# Designing a minibinder against an actinomycete glycerol operon regulatory protein

The surface covered by this binder was made mostly of loops, with a little strand between them. It mixed nonpolar side chains with acidic and basic ones and offered exposed backbone for hydrogen bonding. It belonged to the glycerol operon regulatory protein from Actinomycetes, and the sequence shown may be a single domain of that protein.

Target sequence: MATGTLPRGLAILQTLVGSADGLPLTKIADDVDLPKSAAHRILLTLIDEGFVQQNEVKGTYALTLRIVSLGLRHLASSTVFELALPILSRLAAESGQLVRLGLVDGQKLVWVARTQGARAGLRYDPDVDHGSEIPLATSASGLAWLSGMSDDDAVSFVARQEIDLRHEVGHNAPTTLTEVLALIHDTRTRGWARVHDSVEEGISAMAVPIADSSNGRALGVVSIAGPSLQLTDAKMDVLAPGLHAAAVELSGLAGSFANDIQLKSHFAGLSA

Starting binder, 78 residues: MEKIDLSKAKVFKNKKTGQVIIIDENDKVYIIDKEGVIVKTSLSAEPEDLLSEDYELLLNEKKLKEYLEIKDGYIEIK

All structures and changes in binding came from computation, not experiment.

In the starting model, the binder loop from Ser42 to Asp49 ran along target residues Gly121 to Pro126 and also reached Glu200, Ile203 and Pro227. Other parts of the binder met the target's Leu122, His171, Glu201 and Leu229. Each design below added a binder mutation to the baseline, meaning the best design up to that point.

## Design 1: V39L

V39L, in the binder's fifth strand, gave a predicted loss in binding. Valine had only grazed the target's Glu201, and the longer leucine rested against it. However, binder Asp33 lost contact with Glu201, and binder Lys34 with target His171. The new contact may have come at their expense, and Val39 stayed.

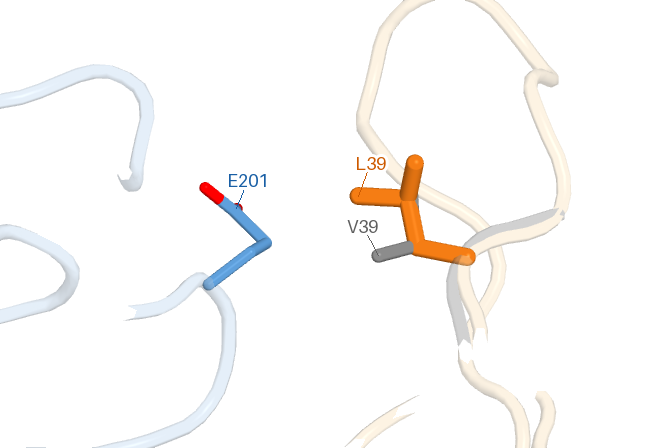
V39L beside Glu201, with the old side chain in gray, the new one in orange and the target in blue. Dashes in these pictures mark polar contacts in a single prediction; only those that persist from model to model count as bonds in the text.

## Design 2: Y55F

Y55F, in the sixth strand, was predicted to diminish binding. Tyrosine had lain just within reach of the target's Leu122 and Leu229, and with phenylalanine the binder could not be placed reliably. Such faint contacts did not explain the cost of removing a hydroxyl group. Tyr55 was retained.

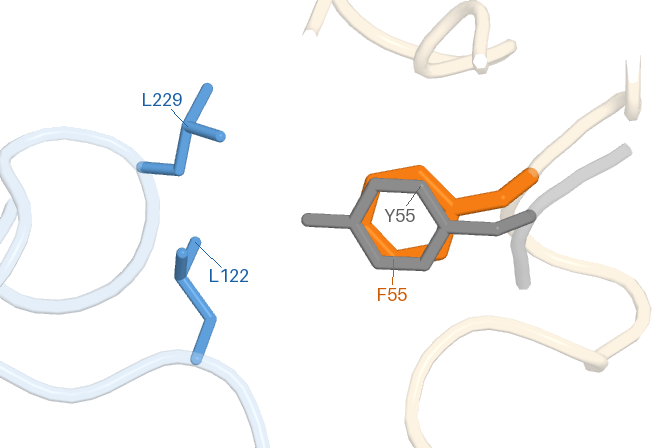
Y55F with target residues Leu122 and Leu229.

## Design 3: S42V

The loop mutation S42V brought a large predicted loss. Serine had rested against the target's Tyr124 and Pro126, made a backbone hydrogen bond with Asp125, and bonded to Glu200 through both backbone and side chain. The valine variant had no dependable bound model. Valine cannot replace a hydroxyl's hydrogen bond, and its branch may have crowded this polar site, so serine stayed.

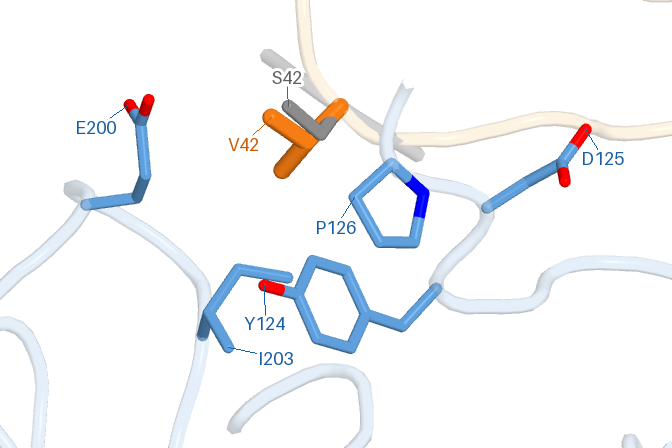
S42V among target residues Tyr124, Asp125, Pro126, Glu200 and Ile203.

## Design 4: L43H

L43H, at the next loop position, was expected to reduce affinity sharply. Leucine had nestled among the target's Leu122, Tyr124, Ile203 and Pro227, whereas histidine left the binding mode uncertain. A polar ring was probably a poor match for this largely hydrophobic pocket. The mutation was dropped.

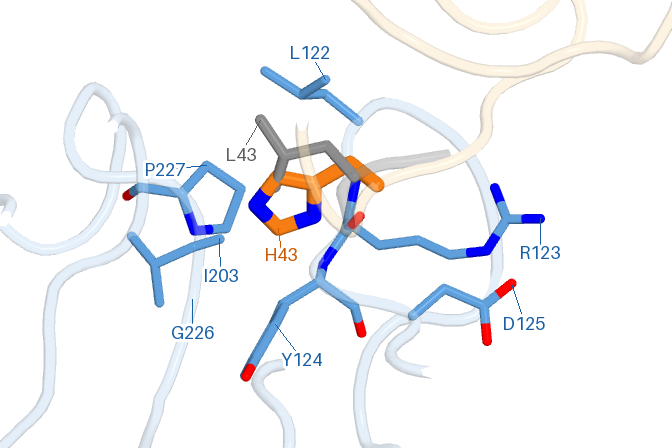
L43H laid onto the earlier design's pose, with target residues including Leu122, Tyr124, Ile203 and Pro227.

## Design 5: E46Y

A predicted loss followed E46Y, in the same loop. Glutamate had formed a salt bridge with the target's Arg123, which tyrosine only brushed. A new salt bridge appeared between binder Lys28 and target Asp127. The bulky ring may have suited this position poorly, though the contacts did not settle the cause. Glu46 remained.

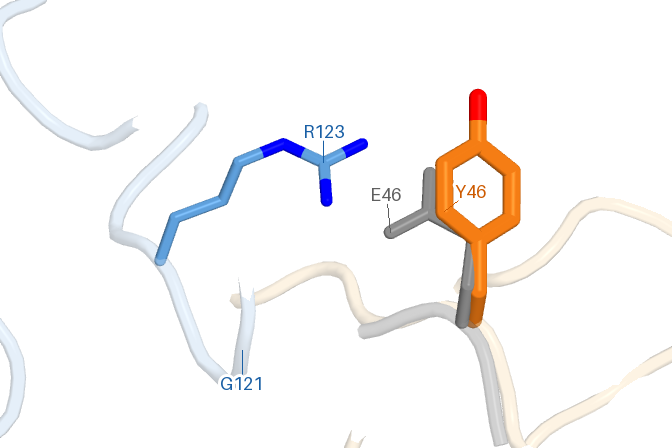
E46Y near target residues Gly121 and Arg123.

## Design 6: T41S

The loop mutation T41S left predicted binding essentially unchanged. Threonine had skimmed the target's Glu200 and Glu201, while serine hydrogen-bonded to Glu200. Binder Asn14 and Ile21 gained contacts with target Leu229 and Leu122, respectively. Meanwhile, binder Val29 lost its contact with Leu122, Asp33 with Glu201, and Leu43 with Tyr124. These shifts apparently canceled out, and the baseline kept threonine.

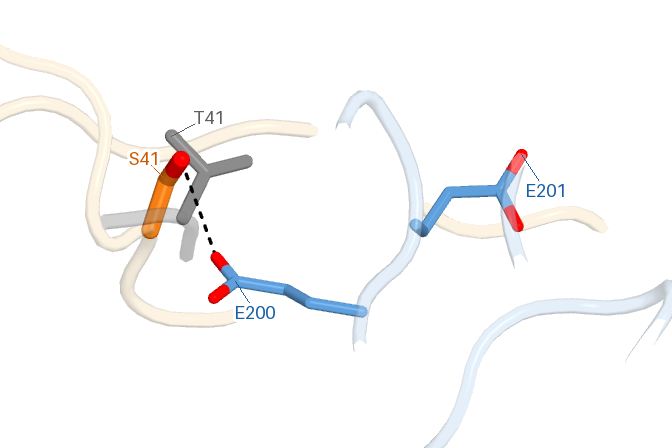
T41S beside target residues Glu200 and Glu201.

## Design 7: L43W

L43W was predicted to diminish binding severely. Where leucine had fitted among the target's Leu122, Tyr124, Ile203 and Pro227, tryptophan yielded no trustworthy complex. Its side chain is hydrophobic but much larger, which suggested a pocket with limited room. Leu43 stayed.

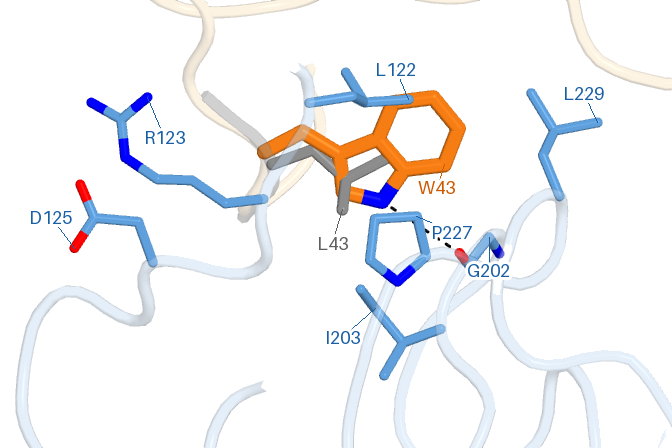
L43W with target residues including Leu122, Ile203, Pro227 and Leu229.

## Design 8: S44V

S44V, also in the loop, was predicted to boost binding. Valine kept serine's backbone hydrogen bond with the target's Arg123 and its contacts with Arg123 and Asp125, but gave up the hydrogen bond to Asp125. The salt bridge from binder Lys28 to target Asp127 appeared again.

Valine favors an extended backbone and can cover the carbon portions of charged side chains, and either property may have helped. A hydrogen bond is not always a net benefit, since both partners must first shed water. S44V entered the baseline.

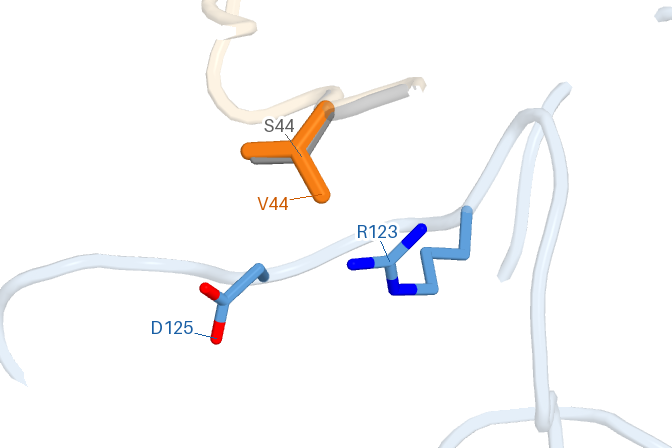
S44V next to target residues Arg123 and Asp125.

## Design 9: V44R

Against the new baseline, V44R produced a predicted loss. Arginine preserved the backbone hydrogen bond with the target's Arg123 and still lay against Arg123 and Asp125. It also brought a positive charge close to Arg123 without forming a salt bridge to Asp125. Repulsion was the likely cost, and valine was kept.

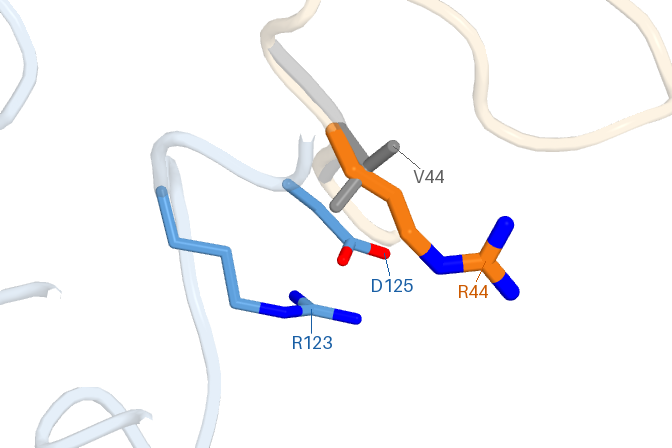
V44R next to target residues Arg123 and Asp125.

## Design 10: A45F

For the loop mutation A45F, the predicted loss was large. Alanine's methyl group had sat against the target's Leu122, and with phenylalanine no reliable bound arrangement emerged. The loop probably ran too close to the target to admit a ring, even beside a nonpolar partner. Ala45 remained.

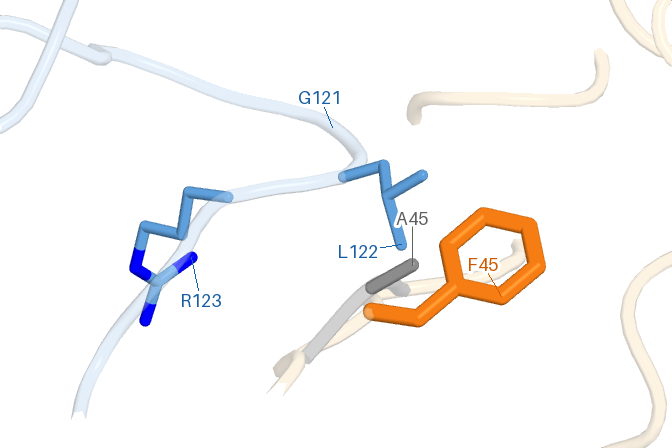
A45F near target residues Gly121, Leu122 and Arg123.

## Design 11: N14H

N14H, in the second strand, was expected to enhance affinity. Asparagine had scarcely reached the target's Leu229, whereas histidine settled against it, plausibly because a flat ring covers a leucine better than a small amide does. The gain came even though the salt bridge between binder Lys28 and target Asp127 disappeared. His14 joined Val44 in the baseline.

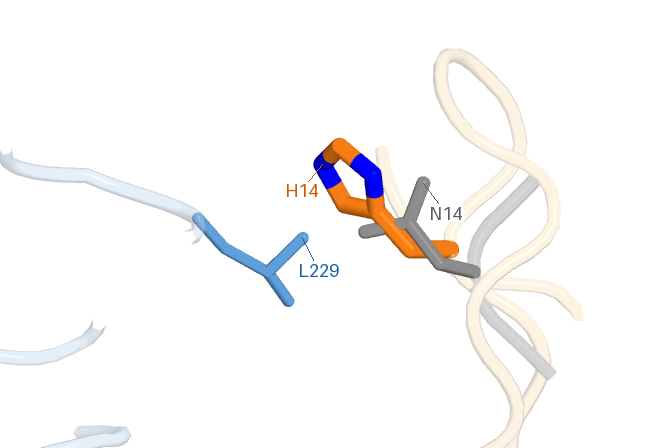
N14H beside target residue Leu229.

## Design 12: L43V

L43V was expected to reduce affinity. The shorter valine still touched the target's Leu122 and Pro227 but lost leucine's contacts with Tyr124 and Ile203, apparently underfilling the pocket. Together with the histidine and tryptophan results, this suggested that both size and nonpolar character mattered here. Leucine was retained.

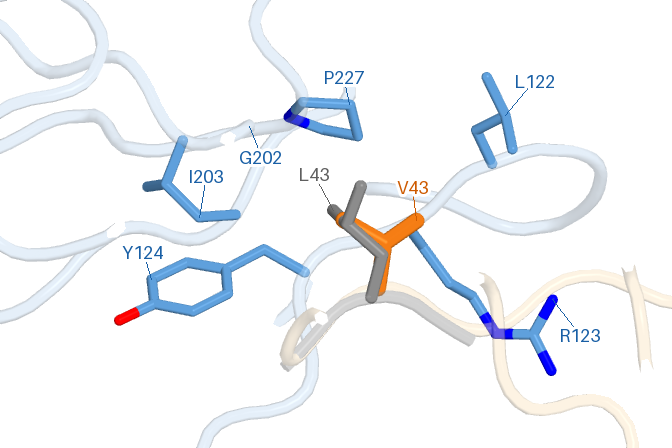
L43V with target residues including Leu122, Tyr124, Ile203 and Pro227.

## Design 13: E46K

E46K made no appreciable difference to predicted binding. The salt bridge with the target's Arg123 vanished, and lysine found no lasting partner on the target. The bridge therefore seemed to contribute little, and its removal alone was unlikely to explain the earlier tyrosine result. The baseline kept glutamate.

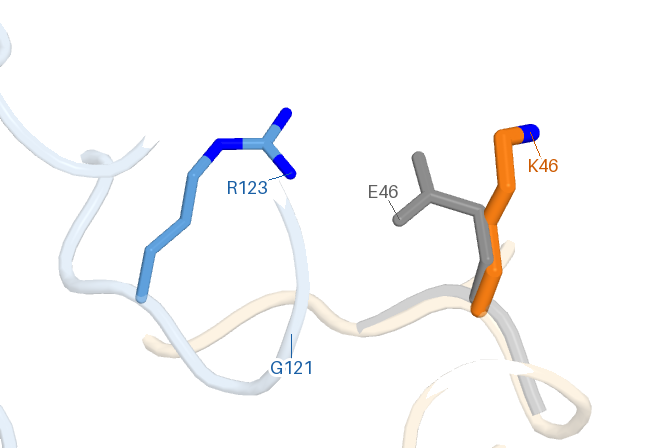
E46K near target residues Gly121 and Arg123.

## Design 14: S42D

With S42D came a predicted loss. Aspartate kept the backbone hydrogen bonds to the target's Asp125 and Glu200 and the contact with Tyr124, and it also pressed against Pro126 and Glu200. However, it lost serine's side-chain hydrogen bond and placed a negative charge near Asp127 and Glu200. Like valine, it lacked the hydroxyl that this acidic site seemed to prefer. Ser42 stayed.

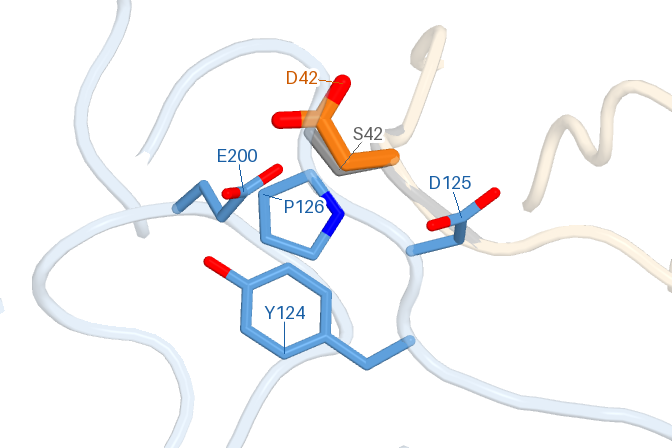
S42D among target residues Tyr124, Asp125, Pro126 and Glu200.

## Design 15: H14F

Predicted affinity held about level with H14F. Phenylalanine lay against the target's Leu229 as histidine had, while binder Thr17 lost its contact with that residue. Either ring appeared to serve, with no net benefit from greater hydrophobicity. His14 remained.

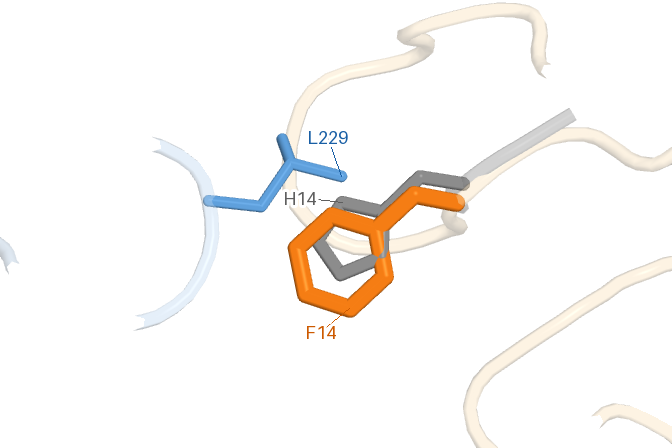
H14F beside target residue Leu229.

## Design 16: I31L

I31L, in the fourth strand, gave neither a predicted gain nor a loss. Isoleucine had rested against the target's Glu201, while leucine only grazed Glu201 and Gly202. Close contact at this position seemed to matter little, and the baseline was unchanged.

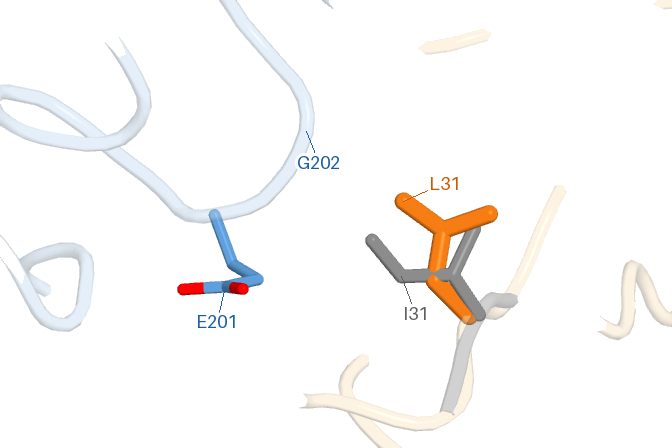
I31L near target residues Glu201 and Gly202.

## The best design and the target's preferences

The best design was Design 11, carrying N14H+S44V. It showed a large predicted gain over the starting binder, and its interface was modelled with confidence.

Final binder: MEKIDLSKAKVFKHKKTGQVIIIDENDKVYIIDKEGVIVKTSLVAEPEDLLSEDYELLLNEKKLKEYLEIKDGYIEIK

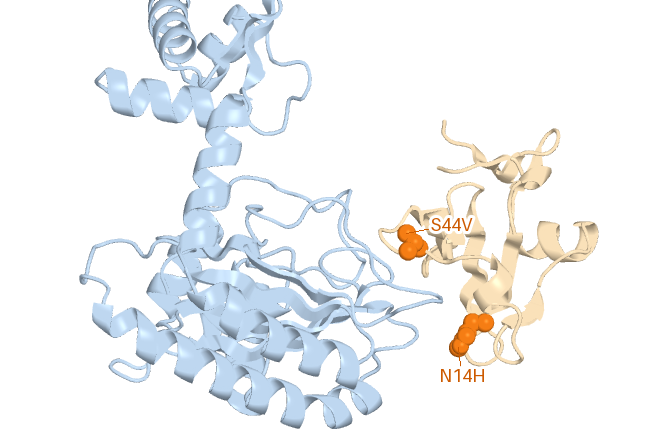
The final complex, with the target in pale blue, the binder in pale orange and the side chains changed from the start as orange spheres.

The predictions pointed to binder residues 42 to 45 as the core of the interface, with backbone hydrogen bonds to the target's Arg123, Asp125 and Glu200. They favored serine at 42 to bond with Glu200, leucine at 43 to fill the hydrophobic pocket, valine at 44 across Arg123 and Asp125, and a small alanine at 45 against Leu122. Outside that loop, they favored a ring at 14 against the target's Leu229 and the retention of binder Val39 and Tyr55. The swaps at 31 and 41 were tolerated, as was lysine at 46.

The predictions disfavored a polar, oversized or undersized side chain at 43, valine at 42, and aromatic bulk at 45 or 46. They also disfavored placing like charges together, as with aspartate at 42 near the target's Asp127 and Glu200, or arginine at 44 beside its Arg123.